# Designing a minibinder for D,D-heptose 1,7-bisphosphate phosphatase

Target, bacterial D,D-heptose 1,7-bisphosphate phosphatase: MQNKAVFFDRDGTLNVDVHYLHDPADFVWIEGAMDAIRWANVHDYLVVVVTNQSGIARGYYDEAAVHRLHDWMNVQLAAYGAHIDAFYYCPHHAEGSVPAYRTMCDCRKPAPGMILRAIAEHNIDPAASVLFGDAASDVAAAEAAGVRGVCYTGGSLCACVQSALEHR

Starting binder: QPEGRTRFSGTLDEVEIILEAVHAQLKAGEVSPRSAYRNIRMVNQNPLFSTGRVGDSIEEYDRDDLIELYERLLREVRRRKQ

This is the structural model for those sequences.
């Protein structure tokens, strides 16, 4: 039996984009983001984050910092009755300063690689799933993976998610 | 380097914080049994705190079953912290 999922971009969708965010002290939840995650949890969606993290390729922080931030997010969400089931991130950039991450890849959005990997690893039905992101590259990545993309343009993220999924 | 995936890898203190919060929410009827089950699946990815396989069935779990599961896991994390 396949799962349905809500995919979220992180920066600019779940959290306020402060560019190269890696320290929990700088993390601010977007309005309605924790509610949106909880709504998805309650409605039997897997919640999956897919995020470009070129700060790793640029040497501003490492993968461990990204892992610590993601762990911290789930600790915060637990007090709120919510959780994220999985996180995927792209550490690459063609113009990165760190040689191990300076490469062309198939995972940096708008390429669909992170979404395709999540689909395979979690047995996700892409036709029953939706991605929310604030950039055109998010929507393009979703659609390349066979997932409906919805552009989040402000206001409550939870209202956006409910509108997209309750009125289908 | 391939794309990254975060498995939950928080400390045993962080695991305990999550388990305590969700356990209290289960007892208060503030979280669904299915959501609480999936939260355990997420936490059990932690190499510091793996209690064996949590079944991958998404059959209905009654609330009392999950309360008992959370209580067992809390005892285990507290034991490992000693």
């Amino acid at each position: 039996m396949q799962n349905k999922a809500v995919f979220f971009d992180r920066d600019g969708t779940l959290n306020v984009d402060v560019h190269y965010l890696h320290d929990p002290a700088d993390f601010v939840w977007i309005e309605g983001a924790m509610d949106a995650i909880r709504w998805a949890n309650v409605h039997d969606y897997l919640v999956v984050v897919v995020t470009n993290q070129s700060g790793i390729a640029r040497g501003y922080y490492d993968e461990a910092a990204v892992h610590r931030l993601h762990d911290w997010m789930n600790v915060q969400l637990a007090a709120y009755g919510a959780h994220i089931d999985a996180f995927y991130y792209c550490p690459h950039h063609a113009e990165g300063s760190v040689p191990a991450y300076r490469t062309m890849c198939d995972c940096r959005k708008p390429a669909p690689g992170m979404i395709l990997r999540a689909i395979a690893e979690h047995n996700i039905d892409p036709a029953a799933s939706v991605l929310f992101g604030d950039a055109a590259s998010d929507v393009a990545a979703a659609e390349a993976a066979g997932v409906r993309g919805v552009c989040y343009t402000g206001g409550s993220l939870c209202a956006c998610v409910q509108s997209a999924l309750e009125h289908r | 380097q391939p794309e990254g995936r975060t498995r939950f890898s928080g400390t045993l203190d962080e695991v305990e914080i999550i388990l305590e919060a969700v356990h209290a929410q289960l007892k208060a009827g503030e979280v669904s049994p299915r959501s609480a089950y999936r939260n355990i699946r997420m936490v059990n990815q932690n190499p510091l705190f793996s209690t064996g396989r949590v079944g991958d069935s998404i059959e209905e779990y009654d609330r009392d079953d999950l309360i008992e599961l959370y209580e067992r896991l809390l005892r285990e994390v507290r034991r490992r912290k000693q």

All structures and effects described here are computational predictions, evaluated at the binding interface, and none is measured.

## Mutant 1

Problem: The starting binder is the first template, meaning the best design so far. What does Met42Thr, in its second helix, do?

Solution: It is predicted to bind worse. Met42 packs against target Asn74 and His83, whereas threonine only grazes target Ile84 and Asp85. The shorter, branched side chain probably lacks the reach.

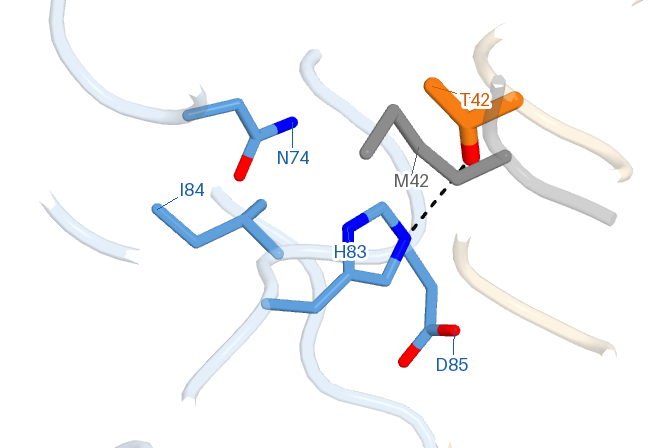
Met42Thr (old side chain gray, new orange) with target Asn74, His83, Ile84 and Asp85 (blue). Here and below, any dashes link polar atoms that lie close in one sampled model; the discussion ignores those that don't recur across predictions.

## Mutant 2

Problem: How does Arg34Gln, also in the binder's second helix, fare?

Solution: Predicted binding is essentially unchanged, and the template stays. Arginine forms a salt bridge with target Asp44. Glutamine still packs there and makes a hydrogen bond instead, so a neutral polar partner seems sufficient.

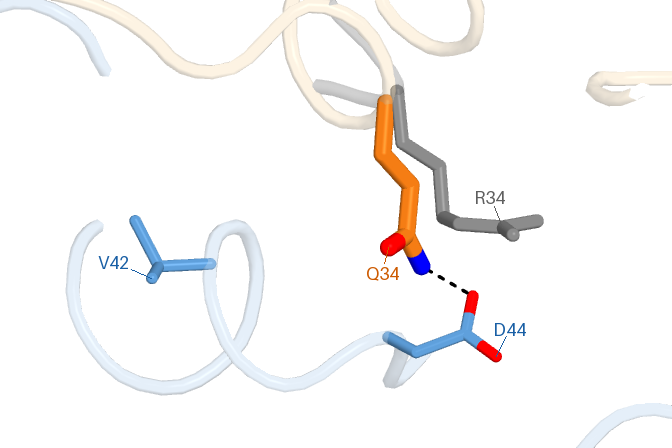
Arg34Gln with target Val42 and Asp44.

## Mutant 3

Problem: What follows from two binder loop mutations, Gln1Asp and Val31His?

Solution: Predicted binding is improved, and both enter the template. Valine hardly reaches target Gly81, but the larger, polar histidine packs on it and hydrogen-bonds to its backbone. Neighbouring Ser32 gains packing on target Val42.

Asp1 gives up glutamine's contacts with target His92, Ala100 and Tyr101, and binder Glu3 loses its packing and salt bridge with target Arg117. Histidine looks the likelier contributor, but the pair cannot be separated here.

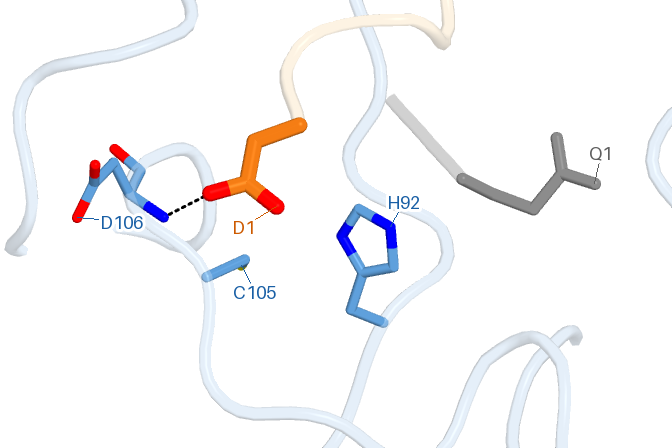
Gln1Asp, with the old binder laid onto the new pose, and target His92, Cys105 and Asp106.

## Mutant 4

Problem: What happens with Met42Ile in the binder?

Solution: It is predicted to bind far worse. Isoleucine keeps target His83 but loses Asn74. Binder Phe8 also leaves Asn74, and binder Arg38 loses its hydrogen bond to the target Asp44 backbone, although Ser35 gains one to His83. Hydrophobicity alone seems insufficient without methionine's long, flexible shape.

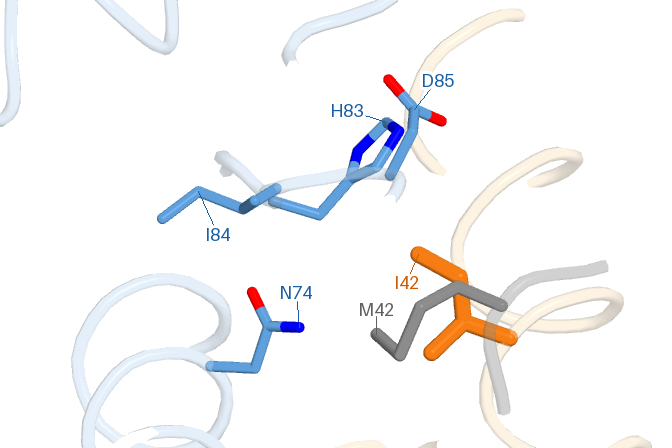
Met42Ile with target Asn74, His83, Ile84 and Asp85.

## Mutant 5

Problem: How do Ser35Asn and Arg38His, a turn apart in the binder's second helix, fare together?

Solution: They are expected to reduce affinity greatly. No reliable pose emerges, so the new contacts are unknown. In the template, Ser35 packs on target Asn41, while Arg38 binds target Asp44 through a salt bridge and a backbone hydrogen bond and packs on Leu46. Histidine, shorter and mostly neutral, may be a poor substitute, but either mutation could be responsible.

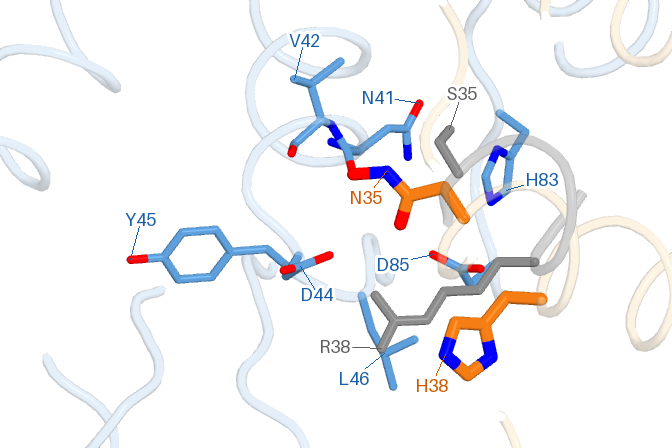
Ser35Asn and Arg38His with target residues including Asn41, Asp44, Leu46 and His83.

## Mutant 6

Problem: What does the binder's Ser35Asn do alone?

Solution: Predicted binding is sharply reduced. Asparagine keeps target Asn41 and adds hydrogen bonds to target His83 and the Gly81 backbone. However, binder His31 and Arg38 lose their hydrogen bonds to the target backbone, and Ser32 leaves target Val42. The larger side chain may unsettle its neighbours, and extra hydrogen bonds are no guarantee of a better interface.

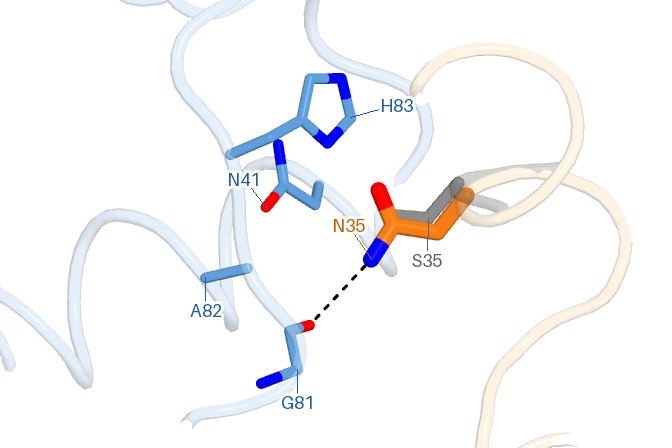
Ser35Asn with target Asn41, Gly81, Ala82 and His83.

## Mutant 7

Problem: What is the effect of Phe8Arg and Glu59Gln, both in binder loops?

Solution: This mutant is far inferior by the score, and its pose is too uncertain to interpret. In the template, Phe8 lies against target Asp71 and Asn74, while Glu59 has no stable target contact. Losing the aromatic ring is the more plausible cause, though it is not tested alone.

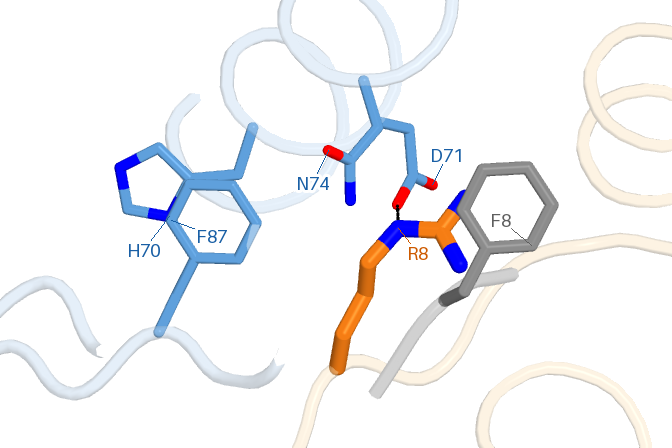
Phe8Arg with target His70, Asp71, Asn74 and Phe87.

## Mutant 8

Problem: What if the binder carries Phe8Ser and, in its second helix, Asn39Gln?

Solution: Predicted binding is greatly reduced. Serine only brushes target Asp71 and loses Asn74, while Gln39 packs on target His83 as asparagine does. Despite small gains elsewhere, binder His31 and Ser32 lose their target contacts, and Glu14 approaches the like charge of target Asp71. The missing ring may matter, but Gln39 could contribute too.

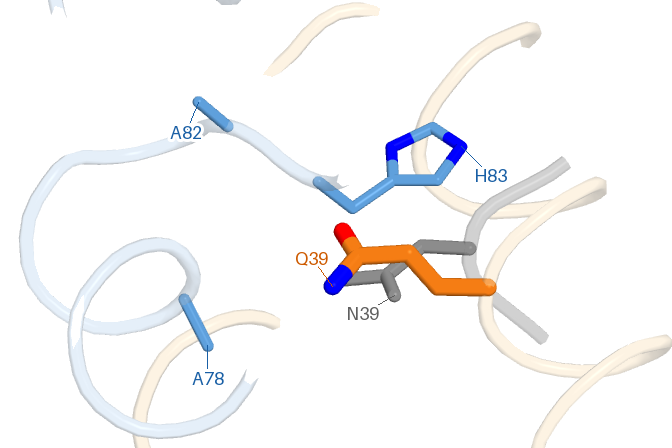
Asn39Gln with target Ala78, Ala82 and His83.

## Mutant 9

Problem: How does Gly4Phe, in the binder's N-terminal loop, compare with the template?

Solution: It is predicted to bind better and becomes the template. Glycine offers only a backbone hydrogen bond to target Tyr89. Phenylalanine retains that bond and packs against target Glu63, Tyr89, Pro91 and His92. Its ring probably covers a previously unused surface, with aromatic and proline rings as well-suited partners.

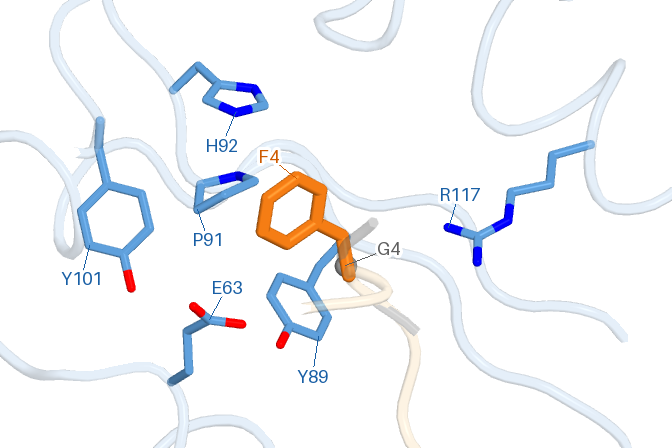
Gly4Phe with target residues including Glu63, Tyr89, Pro91 and His92.

## Mutant 10

Problem: Does Asp1Met, at the binder's tip, make a difference?

Solution: Predicted binding is reduced, so Asp1 stays. Neither residue holds a lasting contact with the target, and the contacts do not explain the result.

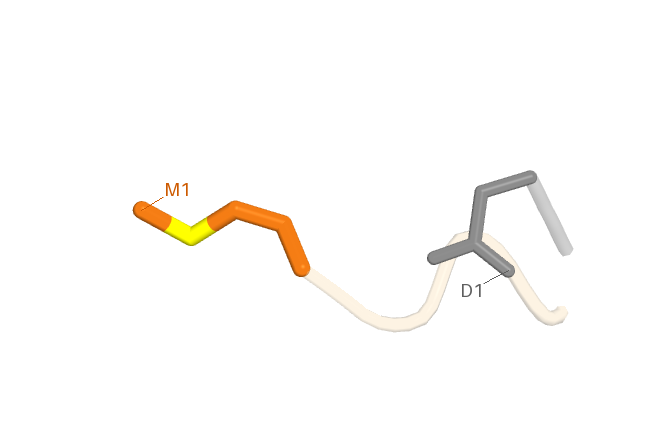
Asp1Met, with the old binder laid onto the new pose and no target residue close enough to draw.

## Mutant 11

Problem: What comes of pairing Glu14Asp, in the binder's first helix, with Ser35Asn?

Solution: The pair is predicted to bind much worse. Positions 14 and 35 still pack on target Val75 and Asn41, respectively, but binder Arg38 loses target Leu46 and its hydrogen bond to the Asp44 backbone. That bond also disappears with Ser35Asn alone, so Asp14 need not be the cause.

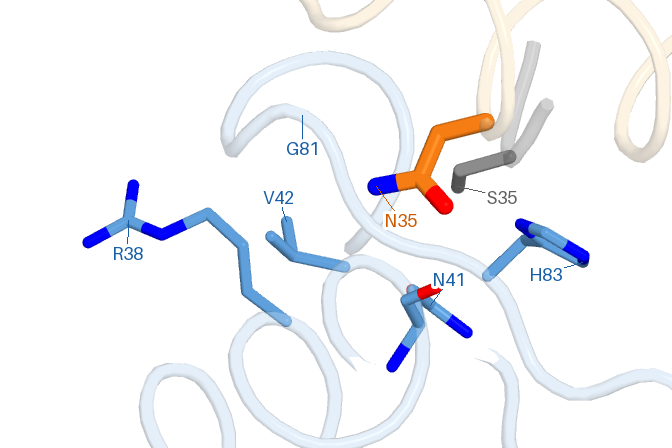
Ser35Asn with target Arg38, Asn41, Val42, Gly81 and His83.

## Mutant 12

Problem: How do Arg53Lys, in a binder loop, and Arg72Glu, in its third helix, fare?

Solution: They are expected to enhance affinity, and both join the template. Neither position steadily touches the target before or after, though binder Met42 gains packing on target Asp85. An indirect effect through the binder's fold or lower net charge is possible, but the contacts give no clear reason and do not show which mutation matters.

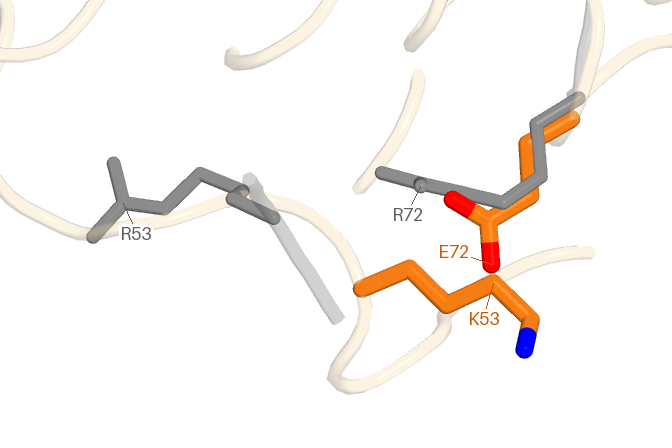
Arg53Lys and Arg72Glu, with no target residue close enough to draw.

## Mutant 13

Problem: What happens when His23Leu, in the binder's first helix, accompanies Ser35Asn?

Solution: Predicted binding is heavily reduced. Position 23 has no stable target contact with either side chain. Asn35 packs on target Asn41 and adds a hydrogen bond to its backbone, while binder Met42 loses target Asp85. Given its effect alone, Ser35Asn is the likelier cause.

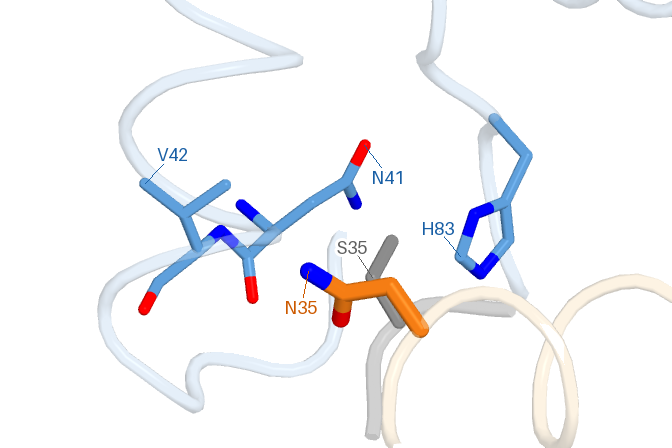
Ser35Asn with target Asn41, Val42 and His83.

## Mutant 14

Problem: What do Glu3Trp, in the binder's N-terminal loop, and Met42Arg do together?

Solution: The mutant is predicted to bind far worse. Trp3 packs on target Glu121 but lacks the backbone hydrogen bond that Glu3 makes to target Arg117. Arg42 reaches target Asn74 and Asp85 but loses His83. Binder Thr6 also loses its hydrogen bond to target His67, and Phe8 leaves Asn74. Length alone may not suffice at position 42, although Trp3 could share the blame.

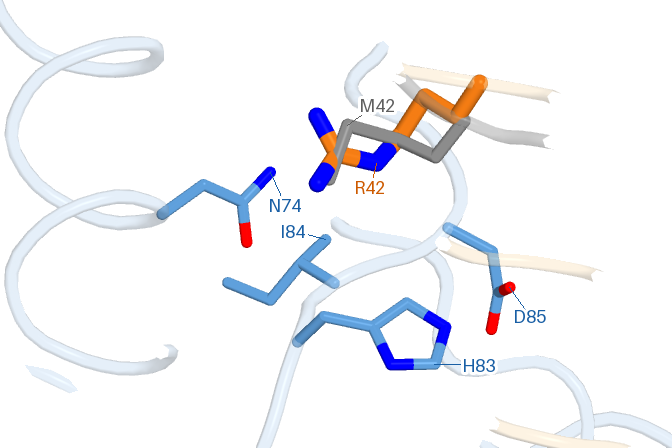
Met42Arg with target Asn74, His83, Ile84 and Asp85.

## Mutant 15

Problem: How does the binder fare with the reversion His31Val plus Asn39Gln?

Solution: It is much inferior by the score. Val31 makes only glancing contact with target Gly81, and Gln39 keeps target His83. Binder Arg38 gains packing on His83, but Thr6 loses its hydrogen bond to target His67, Ser35 leaves target Asn41 and Met42 leaves target Asp85. This fits a useful role for His31, yet Gln39 also appears in the poorly scoring Mutant 8.

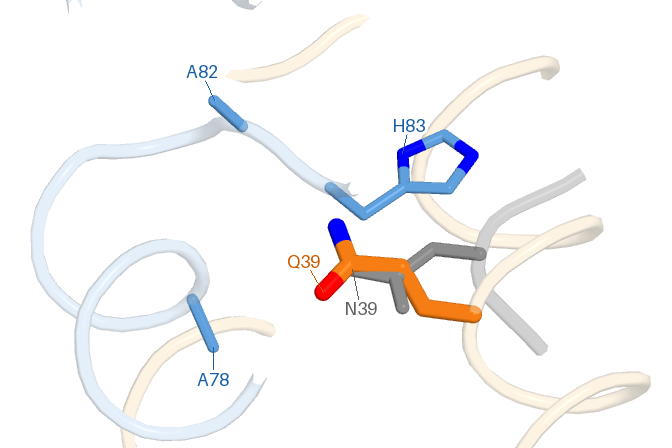
Asn39Gln with target Ala78, Ala82 and His83.

## Mutant 16

Problem: What does Ser35Asn do alone in the present template?

Solution: Again it is expected to reduce affinity greatly. Asparagine packs on target Asn41 as serine does, and binder Met42 loses target Asp85. That modest change hardly explains so large a drop, but the repeated outcome suggests that this position suits the smaller serine.

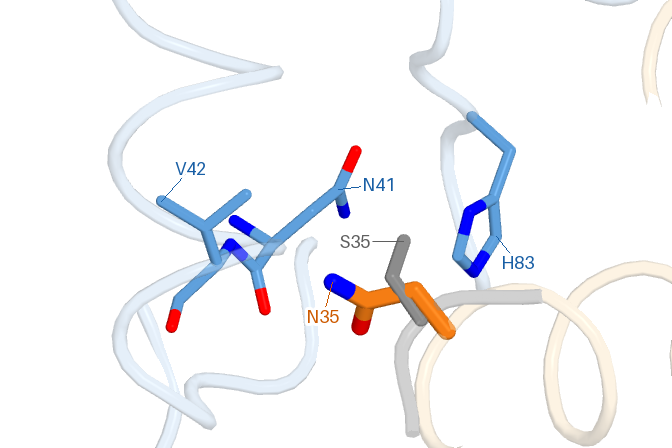
Ser35Asn with target Asn41, Val42 and His83.

## Mutant 17

Problem: And how does Met42Ile fare in the present template?

Solution: Predicted binding is much reduced. Isoleucine retains target His83 but loses Asn74 and Asp85. Binder Ser35 trades packing on target Asn41 for a hydrogen bond to His83, Phe8 leaves Asn74, and Thr6 loses its hydrogen bond to target His67. Methionine apparently helps seat both the second helix and the N-terminal loop.

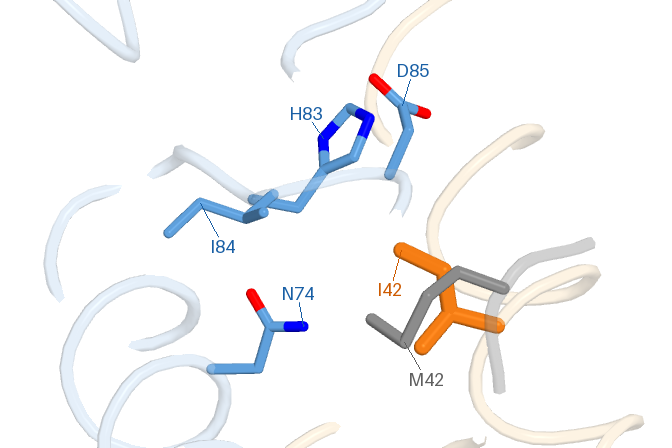
Met42Ile with target Asn74, His83, Ile84 and Asp85.

## Mutant 18

Problem: What results from combining Asn39Arg with Met42Ile in the binder?

Solution: The combination is predicted to bind far worse, and the template stands. Arg39 keeps target His83, adds packing on Ala82, and hydrogen-bonds to His83 and the Gly81 backbone. Ile42 again keeps only His83. Binder Thr6 and Gln25 lose hydrogen bonds to target His67 and the Ala79 backbone, respectively, and Phe8 leaves target Asn74. Arginine's new contacts do not make up for isoleucine, and its effect alone is unknown.

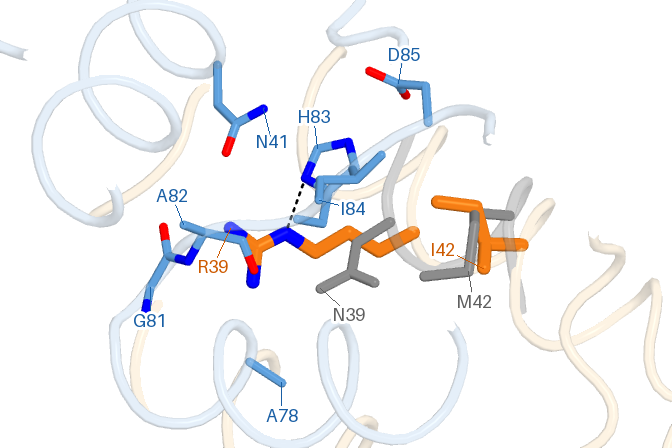
Asn39Arg and Met42Ile with target residues including Asn74, Gly81, Ala82, His83 and Asp85.

## What this target wants

The best design is Mutant 12, which carries Gln1Asp, Gly4Phe, Val31His, Arg53Lys and Arg72Glu. It is predicted to bind far better than the starting binder, with a confidently modelled interface.

Final binder: DPEFRTRFSGTLDEVEIILEAVHAQLKAGEHSPRSAYRNIRMVNQNPLFSTGKVGDSIEEYDRDDLIELYEELLREVRRRKQ

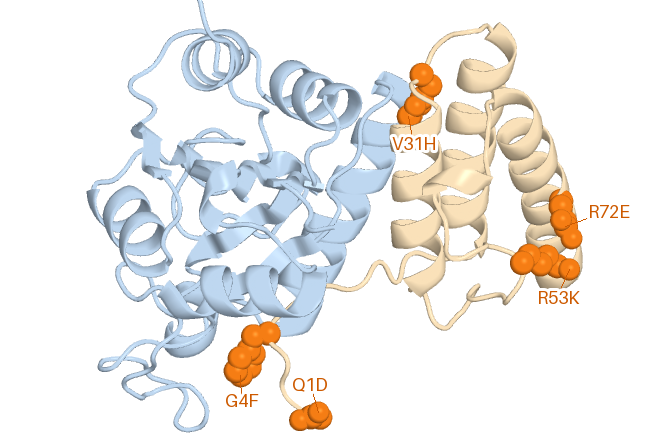
The whole final complex, with the target pale blue, the binder pale orange and side chains that differ from the start as orange spheres.

In the binder's N-terminal loop, the predictions favor an aromatic ring at position 4, against target Tyr89, Pro91 and His92, and probably another at position 8, against target Asp71 and Asn74. The binder's Phe4 and Thr6 pair their backbones with target Tyr89 and Phe87. Several other contacts come from residues never varied: Arg5 forms a salt bridge with target Glu121, Ser9 and Gly10 hydrogen-bond to target Asp71, and Ile18, Ala21 and Gln25 rest along the target helix bearing Val75 and Ala78.

In and around the second helix, the predictions favor flexible methionine at 42, spanning target Asn74, His83 and Asp85, and small serine at 35, beside target Asn41. Position 34 accepts either arginine or glutamine opposite target Asp44. His31, Arg38 and Asn39 seem worth keeping, though they are only ever changed in pairs of mutations.

The predictions most clearly disfavor asparagine at 35 and the branched threonine or isoleucine at 42. They also warn against adding a local hydrogen bond at the cost of contacts elsewhere on the interface.